# Side-chain replacements in a nanobody against a JAB domain-containing protein

The target was a JAB domain-containing protein from Eubacteriales: MSIIIKNKKTMIKIKDEVLNLISNYKQSKKEDYESGGILIGYETIDGNIIIEFATQPFPNDIRKKNSFERIDSKHNEFLDKLWKENGEIYMYVGEWHTHPEDYPKYSLKDKRNWKNISCNMSPYKEKYIHIIVGNKGIGIWIYETMSKRIYKIY

The starting binder was a nanobody of 119 residues: EVQLVESGGGLVQPGGSLRLSCAASGFPFLQYAMSWVRQAPGKGLEWVATISASGGKTDYVDSVKGRFTISRDNAKKSLYLQMNSLRAEDTAVYYCARLLTFGDDIDYRGQGTLVTVSS

Co-folded model of the target and the binder:
């Protein structure tokens, strides 16, 4: 089963494998550190976004109870391999991380990080997907690079 | 595999100019911020300049501001460093470097190209 979200003429589809992977990292225990990774997929010609892969925490990532930094090179190595092996269509489409709360909201730190990512990325990418995994639900937001607006979509 | 190949180094007199090039292959170049870093003889790596994946944002170490210009051509998968008003302290091996998506850390660099500034 996949999550399919329609926003006007844009569809966002998230494959089950992605949802299962990120849900396994929810912070169900008080001592659990935050987890996260990148989201990988592609845009269709119609502007739909398909999310087919996610990475998980790697050993060099910095994990704390209330923060996660994706500094391990394996995130990018995985993206590079998928891109090379699959006709150069896969791209970075967003990030995911966990919060210890049941129904997550993005923080000021999350908003700043999302802005920084968009400023460093290609001008051809107008939207980035952000997923926060809570203990009882997930939240999904779009960051629009041109307007710098954040929309909750799930 | 990721490949970064620098060229354009050489011997130049103080006050001269050089343009360094870096040809990239084996990765989605368009999706990565890129840097030039340098290593003077017997010294550690020094960051020189960074350019965003789009090319819209650049930053420089203070010692090269106004003299060096970083640029990229995403269609040719190439990174450039225009170096003007060169000084003896600019003598170094210059490396093209790819940055991690979420940080300033280098995950790949090339073999480097030597720039020597001497009278």
């Amino acid at each position: 089963m996949s999550i399919i979200i329609k926003n006007k003429k844009t569809m966002i589809k998230i494959k089950d494998e992605v949802l299962n992977l990120i849900s396994n990292y929810k912070q169900s225990k008080k001592e659990d550190y935050e987890s996260g990774g990148i989201l990988i997929g592609y845009e269709t010609i119609d502007g739909n976004i398909i999310i087919e892969f996610a990475t998980q925490p790697f050993p060099n990532d910095i994990r704390k109870k209330n923060s996660f930094e994706r500094i391990d090179s394996k995130h990018n190595e995985f993206l590079d391999k998928l891109w090379k092996e699959n006709g150069e269509i896969y791209m970075y489409v967003g990030e995911w991380h966990t919060h210890p709360e049941d129904y997550p909201k993005y923080s000021l730190k999350d908003k700043r990080n999302w802005k920084n990512i968009s400023c460093n990325m290609s001008p051809y990418k107008e939207k980035y997907i952000h997923i926060i995994v809570g203990n009882k639900g997930i939240g999904i937001w779009i960051y629009e690079t041109m307007s710098k607006r954040i929309y909750k979509i799930y | 595999e990721v490949q970064l190949v620098e060229s354009g180094g050489g011997l130049v007199q103080p006050g001269g100019s050089l343009r360094l090039s870096c040809a990239a292959s084996g990765f989605p170049f368009l999706q990565y911020a890129m840097s030039w870093v340098r290593q003077a003889p017997g010294k550690g790596l020094e960051w020189v300049a960074t350019i965003s994946a789009s090319g819209g944002k650049t930053d420089y170490v203070d010692s090269v501001k106004g003299r060096f210009t970083i640029s990229r051509d995403n269609a040719k998968k190439s990174l450039y460093l225009q170096m003007n008003s060169l000084r003896a302290e600019d003598t170094a091996v210059y490396y093209c470097a790819r940055l991690l998506t979420f940080g300033d850390d280098i995950d790949y660099r090339g073999q480097g190209t030597l720039v020597t500034v001497s009278s």

The site included helical target residues Asn76, Asp80, Trp83, Asn120 and Met121, strand residue Tyr92, and a loop from Ser122 to Tyr124. All three nanobody binding loops, CDR1 to CDR3, reached the target. Numbering is sequential along each chain and follows no antibody scheme.

Every structure and outcome here came from computational prediction, and none was measured. Each trial modified the best design so far, the incumbent, and was compared with it.

1. Let's talk about R98S with L100V, in CDR3. Binder Arg98 formed a salt bridge with target Asp80, and binder Leu100 rested against target Ile71 and Ser73. The pair hurt predicted binding and was dropped. The variant could not be placed reliably, and either the lost charge or the shorter hydrophobic side chain may have been responsible.

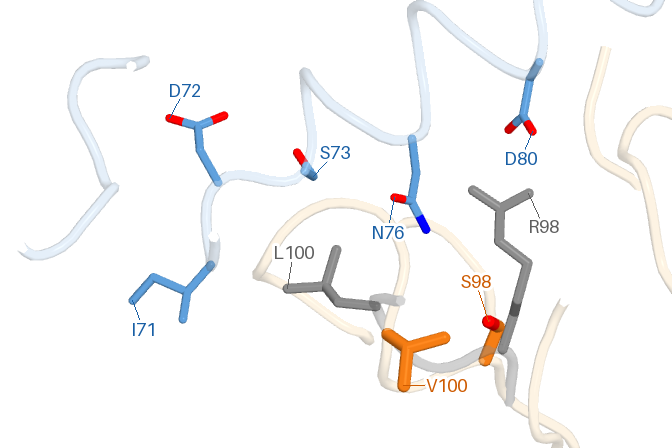
R98S and L100V overlaid on the incumbent's pose, with old side chains gray, new ones orange, and target Ile71, Ser73 and Asp80 blue. Only one of the repeated predictions is pictured each time, with dashes for its possible hydrogen bonds; the description keeps to bonds found in a majority of the models.

2. A53G removed the methyl group of binder Ala53, in CDR2, which touched target Met121 and shared a backbone hydrogen bond with target Asn120. Bearing this replacement, the binder was predicted to bind about as strongly, and alanine stayed. Glycine only grazed target residues 120 to 122, suggesting that alanine's contacts contributed little here.

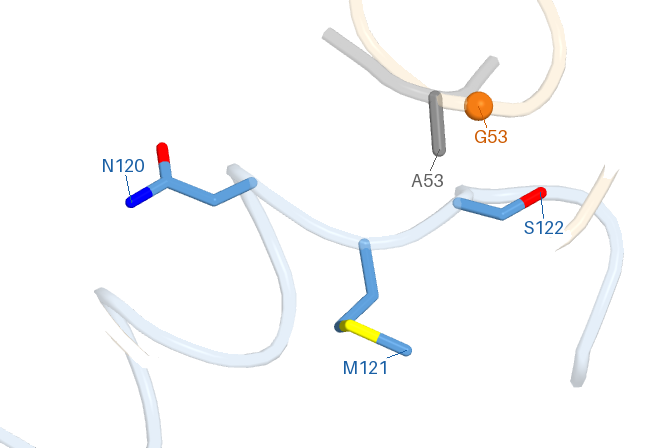
A53G with target Asn120, Met121 and Ser122.

3. R98D reversed the charge of binder Arg98, the salt-bridge partner of target Asp80. Predicted engagement of the target waned, so arginine remained. No dependable pose emerged, but an aspartate would probably repel the carboxylate that arginine had attracted.

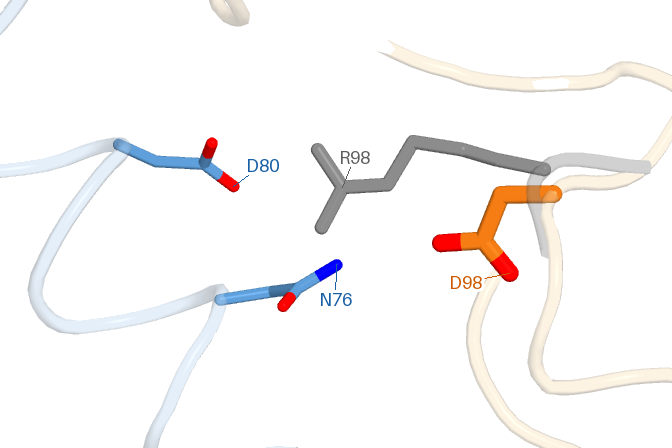
R98D overlaid on the incumbent's pose, with target Asn76 and Asp80.

4. F27K put lysine in place of binder Phe27, a CDR1 residue that only brushed target Asp80 and Trp83. For this variant, the computed strength of binding shrank, and it was set aside. Its placement was uncertain, and such faint starting contacts did not explain the loss. Perhaps the ring supported CDR1 itself.

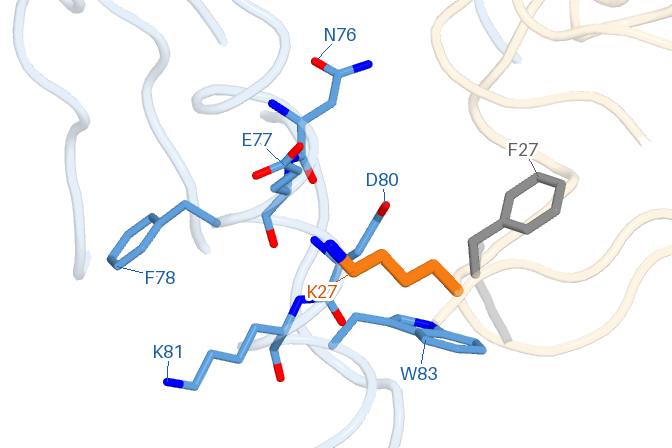
F27K overlaid on the incumbent's pose, with target Asp80 and Trp83.

5. Q31Y replaced binder Gln31, in CDR1, which lay against target Met91 and hydrogen-bonded to the backbone of target Tyr92. The predicted outcome was a loss of affinity, and glutamine stayed. The new contacts could not be trusted, though a rigid ring plausibly could not reach the backbone as the flexible amide had.

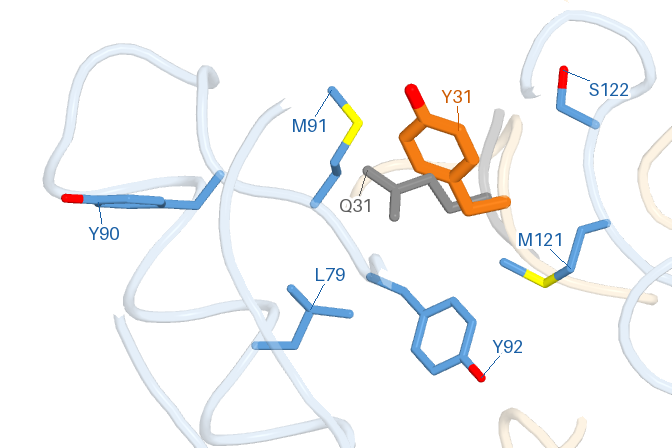
Q31Y with target Tyr90, Met91 and Tyr92.

6. S52Y and R98G changed binder Ser52, which met target Asn120 from CDR2, and binder Arg98, paired with target Asp80. Predicted affinity diminished versus the incumbent, which stood. There was no convincing pose. Losing the salt bridge may have sufficed, so the tyrosine's own effect remained unknown.

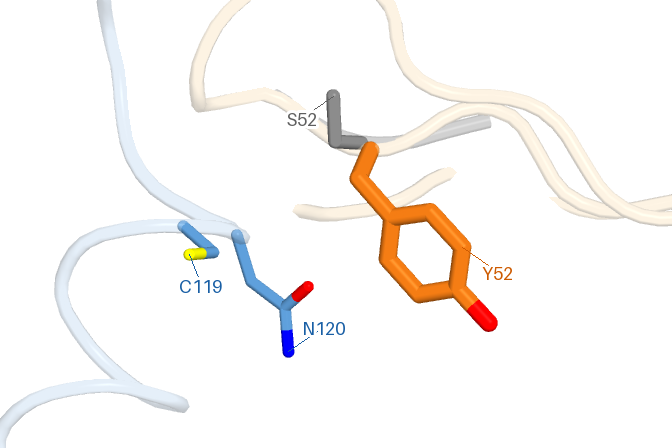
S52Y overlaid on the incumbent's pose, with target Cys119 and Asn120.

7. Let's turn to A33R. Binder Ala33, in CDR1, had no consistent contact with the target. The replacement helped predicted binding greatly, and this variant became the incumbent. Arg33 lay against target Asn120, while binder Leu100 gained contact with target Asn76. The long side chain probably spanned a gap that alanine could not; no salt bridge appeared.

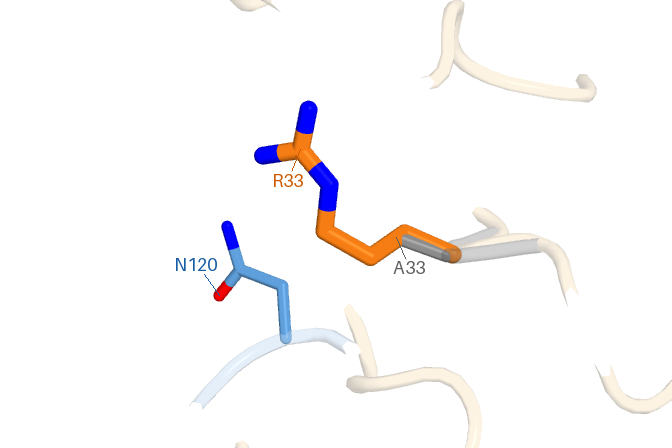
A33R with target Asn120.

8. S54H changed binder Ser54, in CDR2, which now sat against target Ser122 and Pro123. Bearing histidine, the binder had roughly unchanged predicted affinity, so serine stayed. His54 kept those contacts, added target Met121 and hydrogen-bonded to the backbone of target Cys119. The cost of accommodating the ring may have offset these additions.

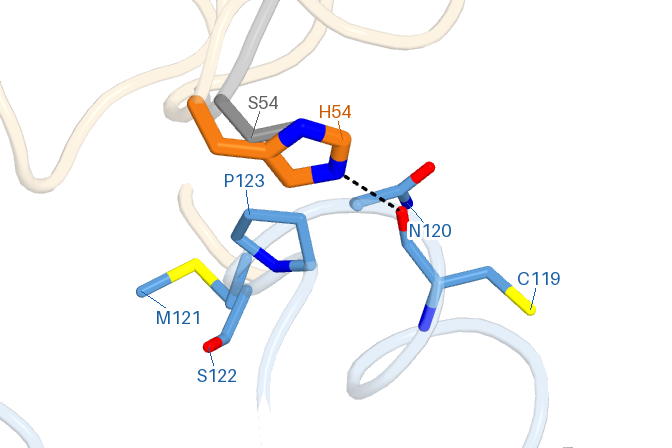
S54H with target Cys119, Met121, Ser122 and Pro123.

9. Y32T shortened binder Tyr32, in CDR1, which leaned on target Asn76 and hydrogen-bonded to both it and Asp80. Modelled engagement waned sharply, and tyrosine was retained. Threonine made no lasting contact, and binder Leu100 lost target Asn76, although binder Pro28 picked up target Leu79. Threonine's hydroxyl apparently lacked the necessary reach.

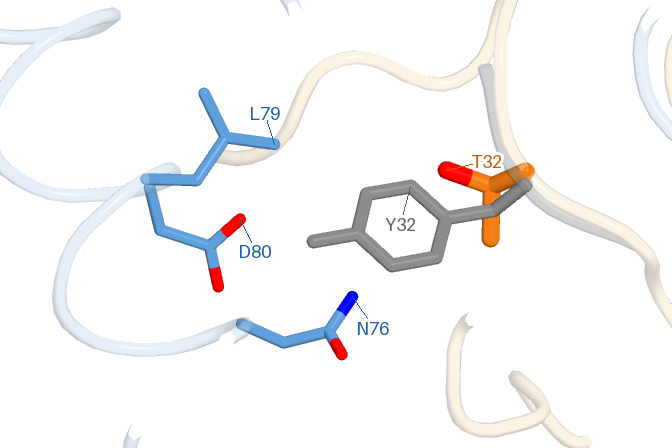
Y32T with target Asn76, Leu79 and Asp80.

10. L30S and S54G came together. Binder Leu30, in CDR1, skimmed target Ser122, while binder Ser54 contacted target Ser122 and Pro123. The predicted strength of binding grew greatly, and both replacements joined Arg33 in the incumbent. Ser30 only brushed target Tyr124, but Gly54 made backbone-to-backbone hydrogen bonds with target Met121 and Ser122. Binder Gln31 gained contact with target Tyr124 and a bond to the backbone of target Tyr90, and binder Tyr32 bonded to that of target Asn76. Glycine may have let the backbones approach, though this trial alone could not divide the credit.

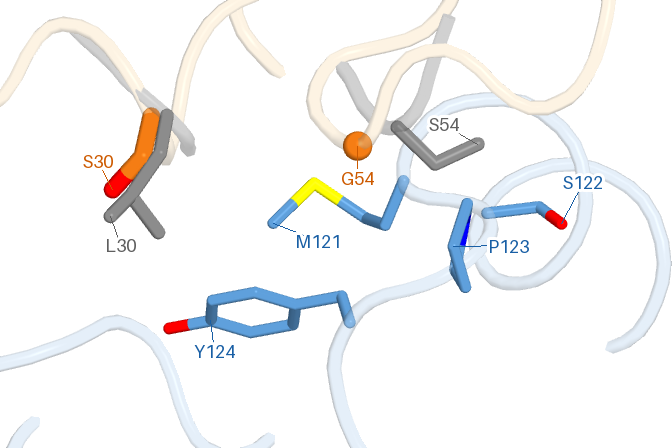
L30S and S54G with target Met121 through Tyr124.

11. Q31V and T101H altered two polar residues. Binder Gln31 bonded to the backbones of target Tyr90 and Tyr92 and touched Met91 and Tyr124; binder Thr101, in CDR3, bonded to target Asn76 and touched Tyr92. The predicted outcome was a large loss of affinity, and neither was kept. The pose was unresolved. Valine's side chain cannot hydrogen-bond and histidine is bulkier than threonine, so either could have contributed.

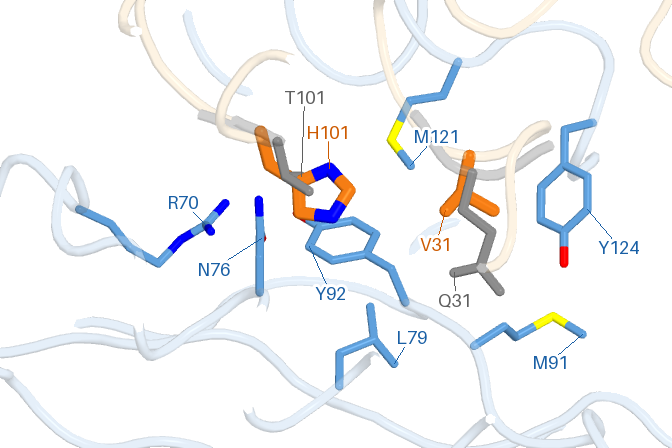
Q31V and T101H with target Asn76, Met91, Tyr92 and Tyr124.

12. R33N and L100H replaced binder Arg33, against target Asn120, and binder Leu100, against target Ile71 and Ser73. Computed affinity fell far below that of the incumbent, which remained. Without a reliable pose, asparagine's shorter reach and histidine's polarity beside an isoleucine were only possible explanations, and could not be separated.

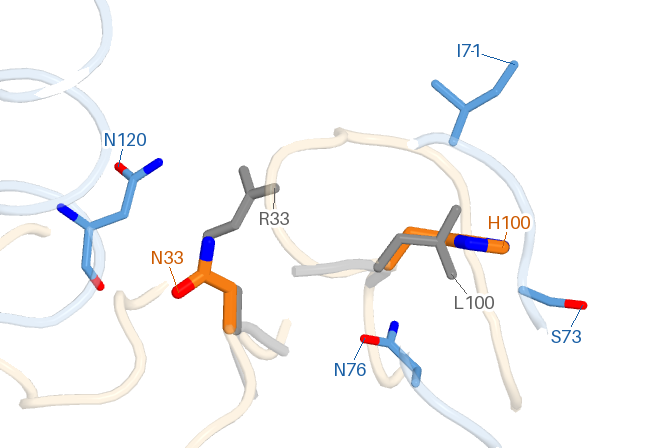
R33N and L100H with target Ile71, Ser73 and Asn120.

13. Let's consider A53W. Binder Ala53 still touched target Met121 and bonded to the backbone of target Asn120. Tryptophan hurt predicted binding badly and was discarded. It kept both interactions and also reached target Tyr92 and Tyr124, but binder Gly54 lost its backbone bond to target Met121. The large ring probably disturbed the close fit of CDR2.

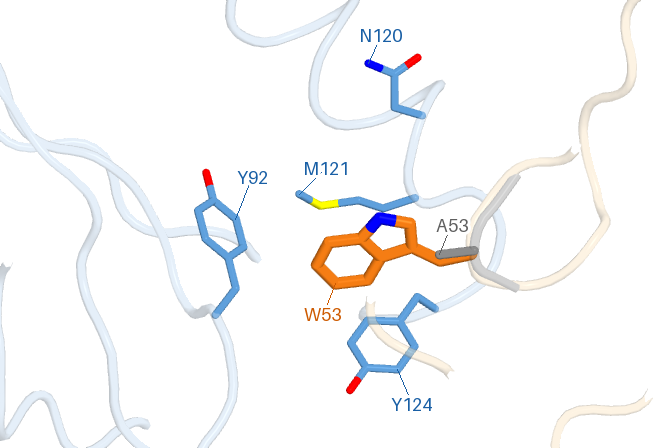
A53W with target Tyr92, Asn120, Met121 and Tyr124.

14. G54S restored serine in place of binder Gly54, whose backbone bonded to target Met121 and Ser122. Predicted engagement waned steeply, so glycine stayed. Serine bonded to the backbone of target Ser122 and touched Pro123 and Tyr124, but binder Ser52, Gly55 and Gly56 all lost their bonds to target Ser122. Because binder Ser30 was unchanged, this isolated the value of glycine, which likely allowed the whole turn to fit.

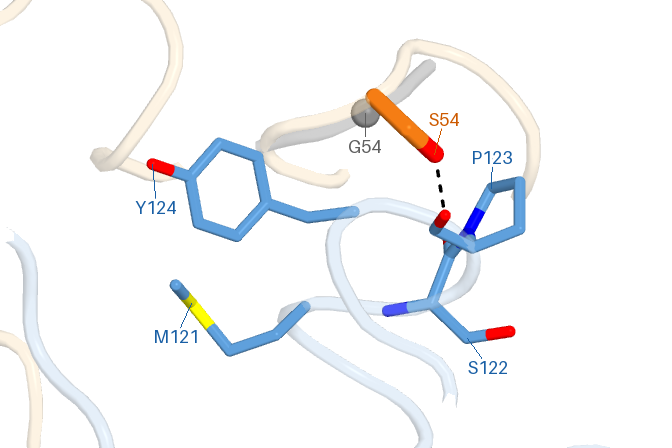
G54S with target Met121 through Tyr124.

15. G54E put glutamate at the same binder glycine, the backbone partner of target Met121 and Ser122. The expected strength of binding shrank greatly, and the incumbent held. Glutamate rested on target Ser122 and Pro123 without glycine's hydrogen bonds. Binder Ser52 lost its interactions with target Asn120 and Ser122, and binder Gln31 lost target Tyr124. Again, a side chain seemed to obstruct backbone pairing.

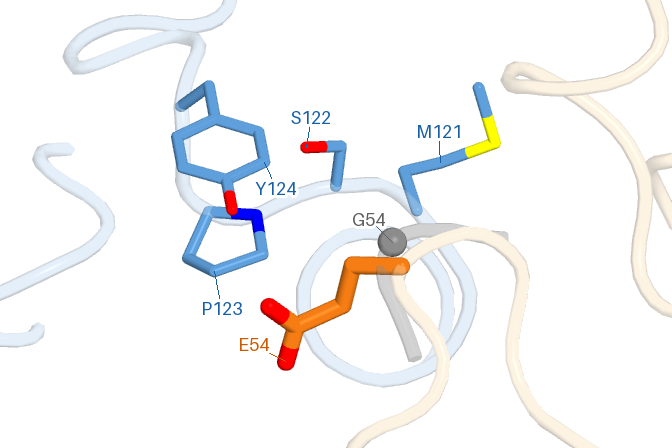
G54E with target Met121 through Tyr124.

16. P28V replaced binder Pro28, in CDR1, which nestled against target Asp80 and Trp83. The prediction was a large loss of affinity, and proline was kept. The variant had no well-defined placement. Proline may have both fitted the tryptophan's surface and stiffened the loop in a way valine could not.

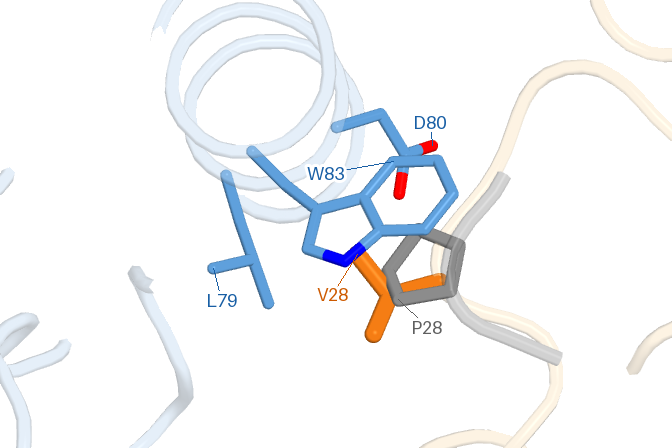
P28V with target Leu79, Asp80 and Trp83.

17. F27M and Q31D changed binder Phe27, lightly touching target Asp80 and Trp83, and binder Gln31, bonded to the backbones of target Tyr90 and Tyr92. Predicted affinity diminished greatly versus the incumbent, and both were dropped. Met27 remained peripheral. Asp31 kept the Tyr92 bond, bonded to target Tyr124 and touched target Leu79 and Met91, but lost Tyr90. Binder Tyr32 and Thr101 each lost a bond to target Asn76. These losses apparently outweighed new contacts from binder Pro28, Ser30 and Asp107, though neither replacement could be blamed alone.

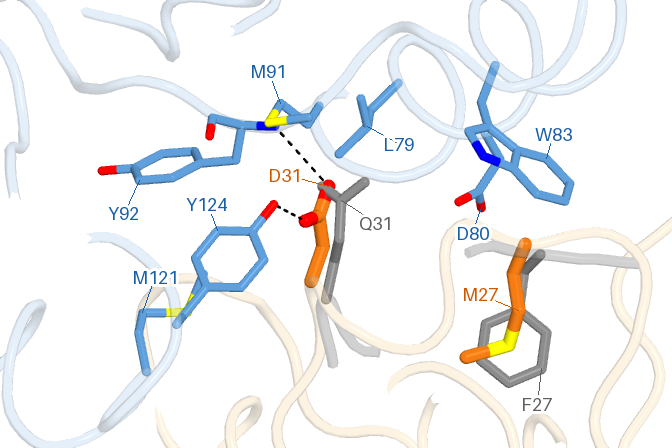
F27M and Q31D with target Asp80, Trp83, Tyr92 and Tyr124.

18. L100I exchanged binder Leu100, against target Ile71 and Ser73, for its isomer. Predicted affinity fell below the incumbent's, and leucine stayed. Isoleucine kept target Ile71 but lost Ser73, suggesting that branching closer to the backbone suited this surface less well.

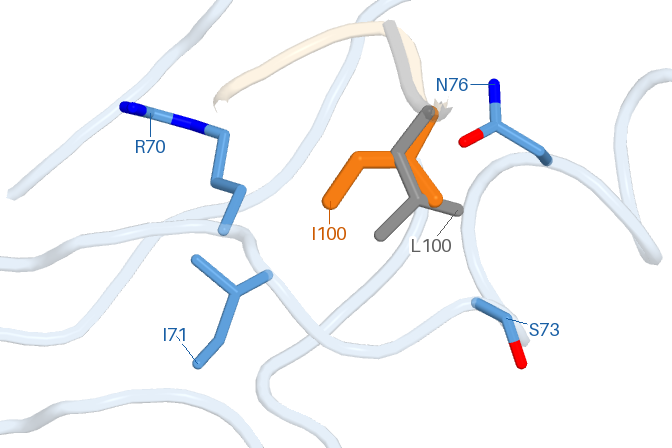
L100I with target Ile71 and Ser73.

The best design overall carried L30S, A33R and S54G. Its interface was modelled with confidence, and it was predicted to bind far better than the start.

Its sequence was: EVQLVESGGGLVQPGGSLRLSCAASGFPFSQYRMSWVRQAPGKGLEWVATISAGGGKTDYVDSVKGRFTISRDNAKKSLYLQMNSLRAEDTAVYYCARLLTFGDDIDYRGQGTLVTVSS

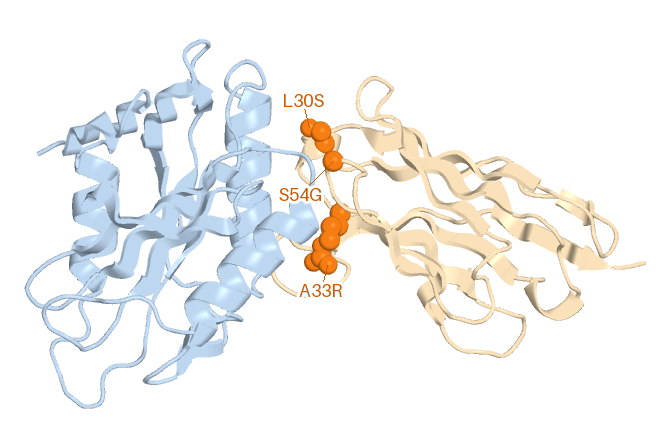
The whole final complex, with the target pale blue, the binder pale orange and side chains that differ from the start as orange spheres.

So what did this target want from a binder? In CDR1, the predictions favored proline at 28 against target Trp83, a glutamine amide at 31 for the backbones of target Tyr90 and Tyr92, tyrosine at 32 reaching target Asn76 and Asp80, and a long arginine at 33 against target Asn120. In CDR2, they favored a small residue at 53 and glycine at 54, letting the backbone pair with target Asn120 through Ser122.

In CDR3, they favored arginine at 98 opposite target Asp80 and leucine at 100 across target Ile71 and Ser73. Binder Thr101 and Phe102 also carried the interface, the latter touching target Ile38, Arg70, Tyr92, Glu95 and Ile117, but neither was tested alone.

The predictions argued against a negative charge at binder position 98, lysine at 27, a short residue at 32, bulk at 53 and a side chain at 54. Added contacts did not pay when they came at the expense of hydrogen bonds along the neighboring backbone.